Engineer: The target is copper resistance protein NlpE, from Gammaproteobacteria.

Target sequence: MNKKPLIALMSVVALAACQDQKVESPQPAEQPVMADSAHSARTALDWNGIYKGSVPCSDCAGTNLLLELKMDGQYSLGRSYMDKMSAMVMEEGEFTWNDAGNAVQVGEYRFFVAENQLFLVASDEQRLVDDDGEPYTLSKDMM

Starting antibody Fv, numbered sequentially along each chain: VH: EVQLQQSGPELEKPGASVKISCKASGYTFISFRINWVKQSNGKSLEWIGNILPGFGSISYNQKFKGRATLTVDKSSSTAYMQLKSLTSEDSAVYYCARNRHGIAAFTYWGQGTTLTVSS VL: DIQMTQSPASLSASVGETVTITCRASKNIENNLAWYQQKQGKSPQLLVYNANNLAEGVPSRFSGSGSGTQFSLKINSLQPEDFGSYYCQHYYDESLTFGGGTKLEIK

Predicted structure:
């Protein structure tokens, strides 16, 4: 706590958002800067839409996700399981933003919101990656 | 190189608790489920449960619910399996294991931890 | 829980022979089946996943087959290092049940 507030309170630039800041997070950019509500993904990106990708599964090779984020704060989430013949299972609900406006909680999943992509993150917002170092990514379906 | 290094042998009495560790290296710990497997009498294999460290989400085999507790320490890349109220039937070798994304089966295994419960 | 019935429980064979081990599921598990090899005193090692895909580094003398409820592991031209125990496992649902094992011994 103290470290972060000190950094913020001191008008000091520091990151890290880590440096997870691929984002652009949209922030500030690079360099330019620092995260706050005015520069969050929620306020700066066209985050609503349909996303596809895969995430870890407890009893299967992976879970394919078809996720729609709606402007009214509702989501629709389809799951299908790799290498299984079962039909896609649909879930609907409300997603919520973190305080910084750069990640969303969608049911059991948390995603960092980037331009046209969602990255699966842990509850502390560390990015999850596969054995090749690639993040578990949902990509926006650009019709 | 993916490695799962388990804690050493345990000797306990009935009614005690034990906590077995599995230290992971060579991959991003938070990104993969760690599974726990019991092998009794050098033969029978049973899945105990798994945990995804990044979320702390846990699935248990119903047989072990209430007796086994799965936890992680992300800072040390270590998973733990605790058994309480031990009986002689808990004497077994316990393994941690994980899959690769895209393959559900267990690709990587720890070396095993022998637990002996005797009066 | 889905039961996995593995047979035979033990098998004796000579180097150079071909053997087949079978696993039967109590319900249709599609291709959600793995085979593991366990040598004495060692951890299990993945041989086959999704019924018929060889894991990385597994010799081509191993092959898996089957779907639904009937599965087989075939080992051609047995080598000295192939003796040990073999297990099937399903991952069709969260029961993740193993077969009872087959001990493959040198004749």
């Amino acid at each position: 706590m103290n470290k972060k507030p000190l950094i913020a309170l001191m008008s000091v630039v520091a990151l890290a958002a880590c440096q997870d800041q691929k984002v652009e997070s949209p922030q500030p950019a690079e360099q330019p800067v620092m995260a706050d509500s005015a520069h969050s993904a929620r306020t700066a990106l066209d985050w609503n839409g349909i996303y596809k990708g895969s995430v870890p599964c407890s009893d299967c090779a992976g879970t394919n996700l078809l996720l729609e984020l709606k402007m009214d704060g509702q989501y629709s989430l389809g799951r299908s399981y790799m290498d299984k013949m079962s039909a896609m299972v649909m879930e609907e609900g409300e997603f919520t933003w973190n305080d910084a406006g750069n990640a969303v909680q969608v049911g059991e999943y948390r995603f960092f919101v980037a331009e046209n992509q969602l990255f699966l993150v842990a509850s502390d917002e560390q990015r999850l990656v596969d054995d090749d170092g690639e993040p578990y990514t949902l990509s926006k379906d650009m019709m | 190189e993916v490695q799962l290094q388990q804690s050493g042998p345990e000797l306990e009495k009935p009614g005690a608790s034990v906590k077995i560790s599995c230290k992971a290296s060579g991959y991003t710990f938070i990104s993969f489920r760690i599974n726990w497997v019991k092998q009794s009498n050098g033969k029978s294999l049973e899945w105990i449960g798994n945990i995804l460290p990044g979320f702390g989400s846990i699935s248990y085999n119903q047989k072990f619910k209430g007796r086994a507790t799965l936890t992680v320490d992300k800072s040390s890349s270590t998973a733990y399996m605790q058994l309480k109220s031990l009986t002689s039937e808990d004497s077994a070798v316990y393994y941690c294991a994980r899959n690769r994304h895209g393959i559900a089966a267990f690709t990587y295994w720890g070396q095993g931890t022998t637990l002996t419960v005797s009066s | 829980d889905i039961q996995m019935t593995q047979s035979p429980a033990s098998l004796s064979a000579s180097v150079g022979e071909t053997v087949t081990i079978t696993c039967r599921a109590s319900k249709n598990i599609e291709n959600n089946l793995a085979w593991y090899q366990q040598k004495q005193g060692k951890s299990p090692q993945l041989l086959v996943y999704n019924a018929n895909n060889l894991a990385e580094g597994v010799p081509s003398r191993f092959s898996g087959s089957g779907s639904g409820t009937q599965f087989s592991l075939k080992i051609n031209s047995l080598q000295p290092e192939d003796f040990g125990s073999y297990y099937c496992q399903h991952y069709y649902d969260e029961s993740l049940t193993f077969g009872g094992g087959t001990k493959l011994e040198i004749k």

Analyst: All the structures and binding effects here come from computation rather than measurement.

Engineer: What do heavy Tyr27→Gln, Phe32→Pro and Arg100→Glu do, together with light Leu96→Tyr?

Analyst: The set is predicted to be deleterious. Neither this variant nor the starting antibody has a dependable placement on NlpE, so contacts cannot explain why. The start remains the baseline.

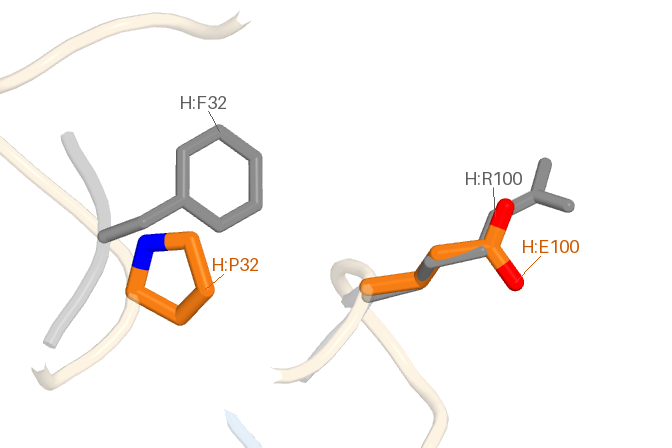
Heavy Phe32→Pro and Arg100→Glu, old binder overlaid on the new pose, with old side chains gray and new ones orange; target residues, blue in close-ups, are too distant to appear. These views use one predicted model apiece and draw its polar contacts as dashes; only those that persist from model to model count as bonds in the text.

Engineer: What about heavy Arg98→Lys with light Tyr92→Phe?

Analyst: These are predicted to be deleterious. The chemistry is conservative, keeping a positive charge in heavy CDR3 and a ring in light CDR3, but the binding mode stays unresolved.

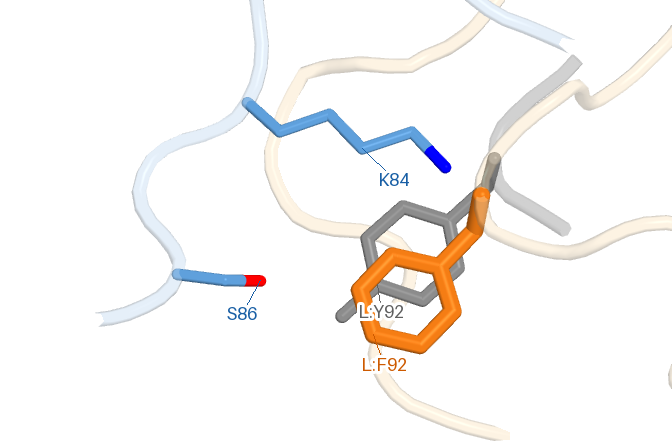
Light Tyr92→Phe, with target Lys84 and Ser86.

Engineer: Next come heavy Ser31→His, Arg33→Lys and His101→Arg, plus light Asn31→Ser.

Analyst: Their predicted effect is deleterious, so they are dropped. Heavy position 33 stays long and positive, and 101 becomes so, with no trustworthy interface to interpret.

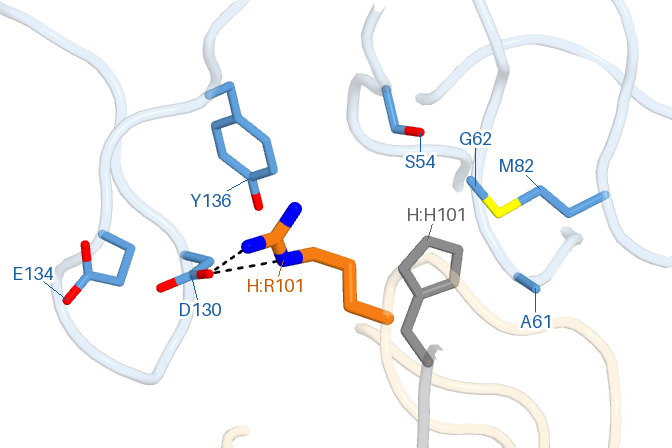
Heavy His101→Arg, with target residues including Ala61, Asp130 and Glu134.

Engineer: And heavy Ser59→Arg, Gly102→Leu, Ile103→Ala and Tyr108→Arg?

Analyst: This round is predicted to be deleterious. It adds positive charge and redistributes bulk in heavy CDR3, while the docking remains uncertain.

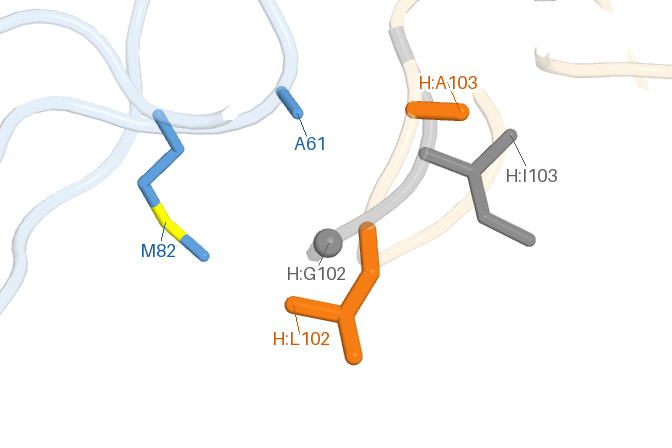
Heavy Gly102→Leu and Ile103→Ala, with target Ala61 and Met82.

Engineer: How do light Tyr91→Ser and Tyr92→Gln fare?

Analyst: The prediction is deleterious. Neighboring rings in light CDR3 give way to smaller polar groups, but I cannot tie that to any reliable contact.

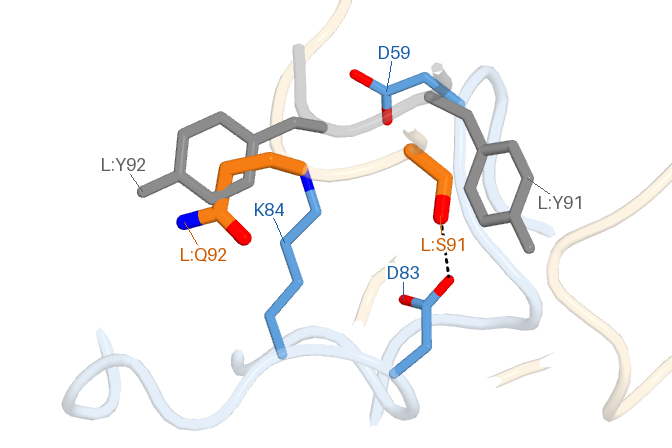
Light Tyr91→Ser and Tyr92→Gln, with target Asp59, Asp83 and Lys84.

Engineer: Suppose we take heavy Gly54→His and Ile103→Leu.

Analyst: That pair is predicted to be deleterious. Replacing glycine could restrict heavy CDR2, though without a settled complex this is conjecture.

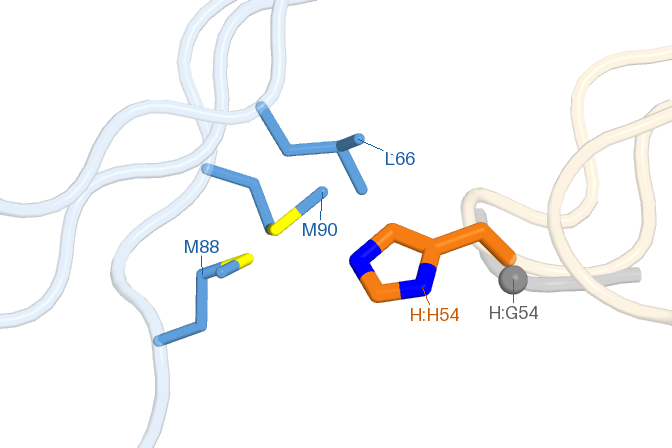
Heavy Gly54→His, old binder overlaid on the new pose, with target Leu66, Met88 and Met90.

Engineer: What happens with light Asn32→Trp and Tyr92→Trp?

Analyst: A deleterious effect is predicted. Tryptophans offer broad surfaces for burial, yet these bring no well-defined fit.

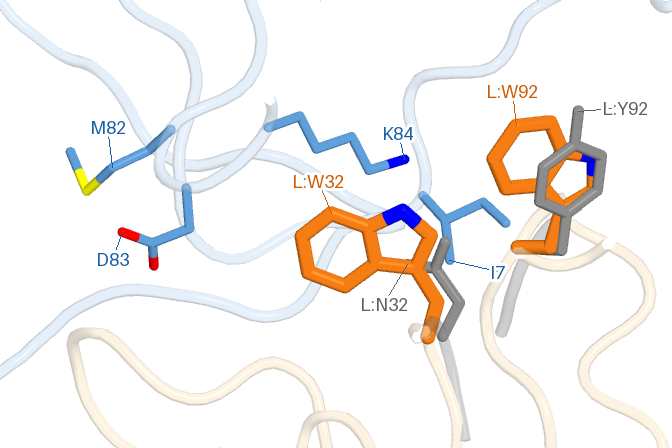
Light Asn32→Trp and Tyr92→Trp, old binder overlaid on the new pose, with target Met82, Asp83 and Lys84.

Engineer: And heavy Gly102→Arg with light Leu96→Ala?

Analyst: They are predicted to be deleterious. One CDR3 gains a large charged group and the other loses hydrophobic bulk. The placement is still ambiguous, and the baseline is still the start.

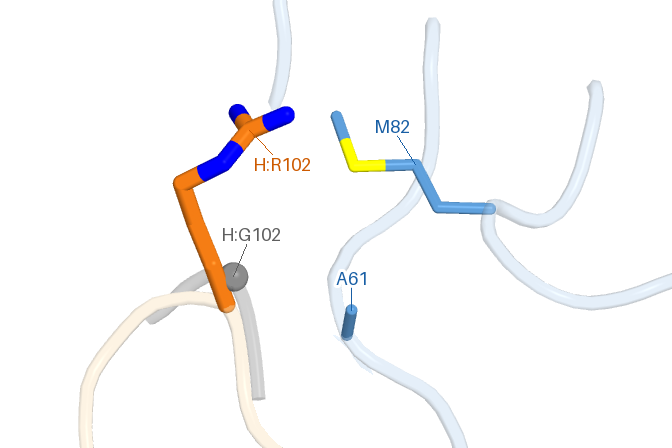
Heavy Gly102→Arg, with target Ala61 and Met82.

Engineer: What do heavy Arg33→Tyr and Ser57→Arg do?

Analyst: They are predicted to be strongly beneficial, and become the baseline. The antibody now settles into a credible pose. Heavy Tyr33, in CDR1, lies against the target's Pro56, Cys57 and Ser58 loop, while heavy Arg57, in CDR2, forms a salt bridge with target Glu108.

A flat ring plausibly suits that uncharged stretch better than arginine or the lysine tried earlier, and the new arginine reaches an opposite charge that serine could not balance. Since the mutations arrive together, neither can take sole credit.

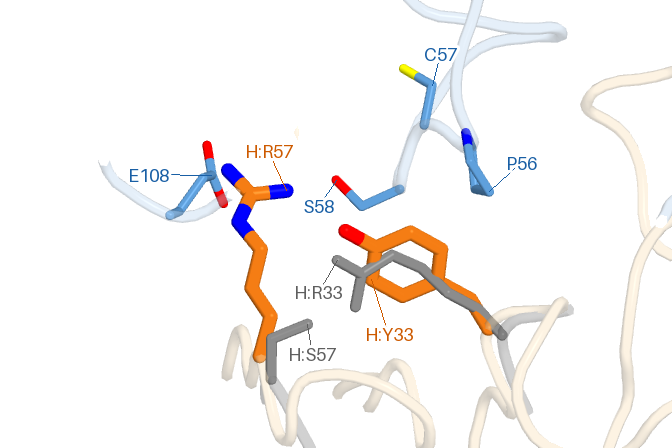
Heavy Arg33→Tyr and Ser57→Arg, with target Pro56, Cys57, Ser58 and Glu108.

Engineer: From there, what about heavy Arg98→Tyr and Ala104→Val?

Analyst: The pair is predicted to be strongly deleterious and is discarded. In the baseline, heavy Arg98 makes a salt bridge with target Asp131, and heavy Ala104 nestles against target Cys60. With these CDR3 mutations, the pose becomes unreliable. Tyrosine cannot supply the charge, and branched valine may crowd the loop; either could be responsible.

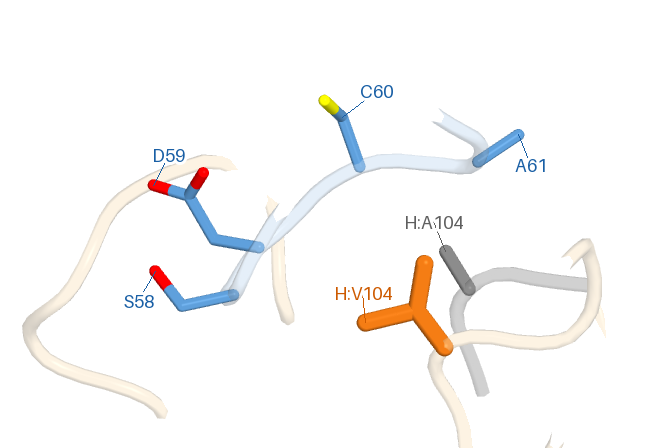
Heavy Ala104→Val, with target Ser58, Asp59, Cys60 and Ala61.

Engineer: Take heavy Arg57→Phe and Gly102→Pro, with light Asn50→Phe and Asp93→Asn.

Analyst: Together they are predicted to be strongly deleterious, so the baseline stands. Heavy Phe57 rests against target Glu108 without the salt bridge, and light Phe50, in CDR2, against target Asp83 without the hydrogen bond. Putting nonpolar rings beside carboxylates in place of polar partners is a likely cost.

Heavy position 102 still only grazes target Ala61, as light 93 does target Asp59 and Lys84. Heavy His101 gains a hydrogen bond to target Ala61's backbone, but loses its packing with target Asp130 and its backbone's bond to Asp131. Light Tyr92 gains packing with target Lys84, evidently without compensating.

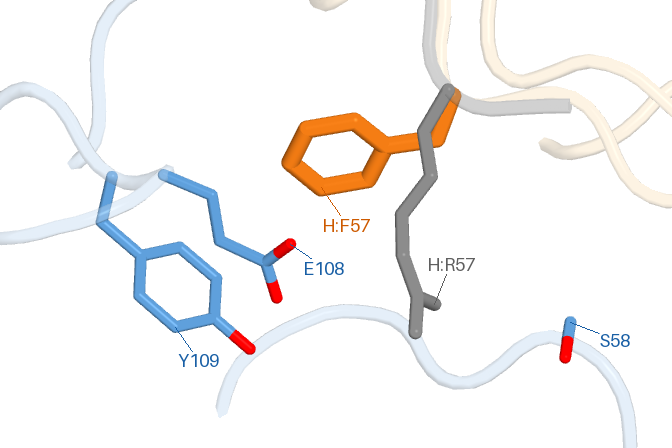
Heavy Arg57→Phe, with target Ser58, Glu108 and Tyr109.

Engineer: How about heavy Thr28→Ser and light Glu94→Leu?

Analyst: This combination is predicted to be beneficial and is carried forward. Light Glu94, in CDR3, hydrogen-bonds to target Ser58 but sits near the like charge of target Asp59. Leucine gives up the Ser58 bond, fits against both residues and keeps the backbone hydrogen bond to Asp59. Relief of repulsion is a reasonable explanation, though it isn't isolated.

Heavy Ser28, in CDR1, only brushes target Val129, where threonine sat snugly. Elsewhere, heavy His101 gains a hydrogen bond to target Asp131's backbone, heavy Leu52 loses contact with target Pro56, and light Asn32 trades its hydrogen bond to target Lys84 for packing.

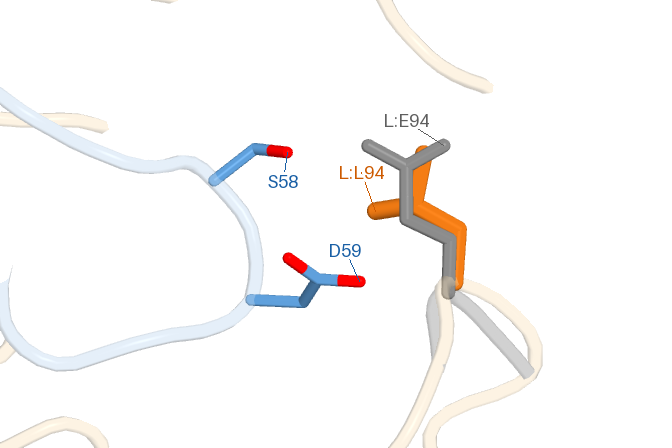
Light Glu94→Leu, with target Ser58 and Asp59.

Engineer: Next are heavy Arg98→Glu and Ala104→Leu, with light Tyr91→Asn and Tyr92→Leu.

Analyst: The predicted effect is strongly deleterious, and none is kept. The antibody no longer docks convincingly. Glutamate puts a negative charge where heavy Arg98 paired with target Asp131, and leucine adds bulk where heavy Ala104 met target Cys60. Both light tyrosines bonded to target Lys84 through their backbones, so their rings may matter indirectly by shaping the loop. The contributions cannot be separated.

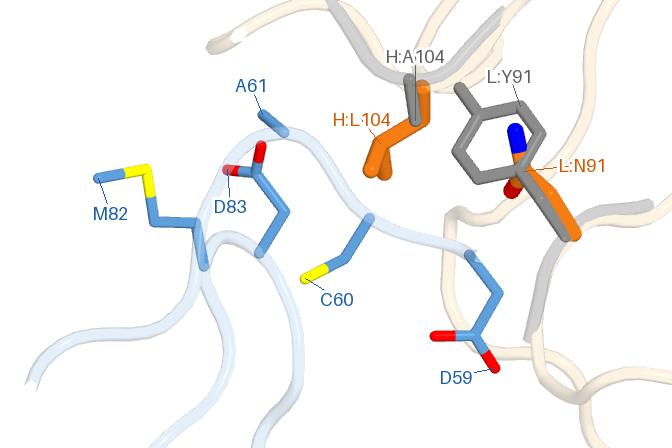
Heavy Ala104→Leu and light Tyr91→Asn, overlaid on the earlier design's pose, with target Asp59, Cys60, Ala61 and Asp83.

Engineer: What of heavy Phe55→Leu and His101→Thr, plus light Glu30→Gln and Asn31→Ser?

Analyst: These are predicted to be beneficial, giving a new baseline. Heavy Thr101 preserves histidine's packing with target Asp130 and Asp131 and its hydrogen bonds to Asp131. Heavy Leu55, in CDR2, keeps phenylalanine's contact with target Tyr109 and Leu120 but no longer reaches Val121 or Leu128.

In light CDR1, Gln30 sheds a charge while still lying against target Lys84 and Met85 and bonding to the latter's backbone. Light Ser31 loses a faint touch on target Asp83; this mutation also appeared in an earlier deleterious set, so its own effect is unclear.

Heavy Leu52 regains target Pro56 and heavy Arg57 adds packing with target Glu108, while heavy Lys74 loses a salt bridge to target Asp124. These mixed changes don't clearly explain the gain.

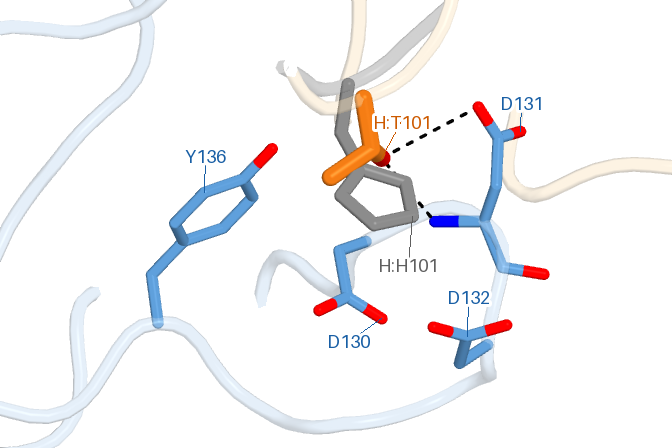
Heavy His101→Thr, with target Asp130, Asp131, Asp132 and Tyr136.

Engineer: And light Tyr91→Lys with Asp93→Gly?

Analyst: They are predicted to be deleterious, leaving the baseline unchanged. Light position 91 loses its backbone hydrogen bond to target Lys84, and the lysine leans on target Asp59 without forming a salt bridge. Light Gly93 gains a backbone bond to Asp59, which aspartate only skimmed.

Meanwhile, light Gln30 and Asn32 lose their packing with target Lys84, and Gln30 its bond to target Met85's backbone. The new contacts seem a poor trade for that loosened grip.

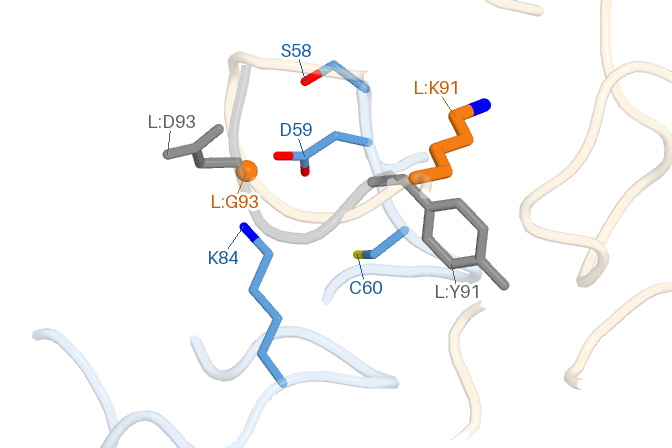
Light Tyr91→Lys and Asp93→Gly, with target Ser58, Asp59, Cys60 and Lys84.

Engineer: Which design is best overall?

Analyst: The one from round fourteen, predicted to bind far better than the start. It carries heavy Thr28→Ser, Arg33→Tyr, Phe55→Leu, Ser57→Arg and His101→Thr, with light Glu30→Gln, Asn31→Ser and Glu94→Leu.

Its sequence: VH: EVQLQQSGPELEKPGASVKISCKASGYSFISFYINWVKQSNGKSLEWIGNILPGLGRISYNQKFKGRATLTVDKSSSTAYMQLKSLTSEDSAVYYCARNRTGIAAFTYWGQGTTLTVSS VL: DIQMTQSPASLSASVGETVTITCRASKNIQSNLAWYQQKQGKSPQLLVYNANNLAEGVPSRFSGSGSGTQFSLKINSLQPEDFGSYYCQHYYDLSLTFGGGTKLEIK

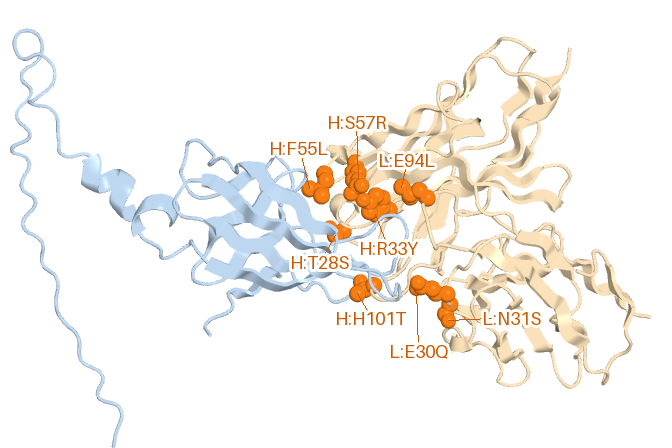
The whole final complex, target pale blue and binder pale orange, with side chains that differ from the start as orange spheres.

Engineer: What does this target want from a binder?

Analyst: The predictions favor close packing along the target's Pro56 to Cys60 loop: a ring at heavy 33, leucine at heavy 52, small alanine at heavy 104 and uncharged leucine at light 94. They favor arginines at heavy 57 and 98, facing target Glu108 and Asp131, with a hydrogen-bonding side chain such as threonine at heavy 101.

Heavy Ile30, Ser31 and Phe32 cover the target between Gln126 and Asp131, and leucine suffices at heavy 55 against target Tyr109 and Leu120. Around target Asp83 to Met85, the preference is for amides at light 30, 32 and 50, and tyrosines at light 91 and 92.

The predictions argue against acids beside target aspartates, nonpolar rings replacing carboxylate partners, extra bulk at heavy 104, and loosening the hold on target Lys84. Each preference is an inference from mutations made in groups.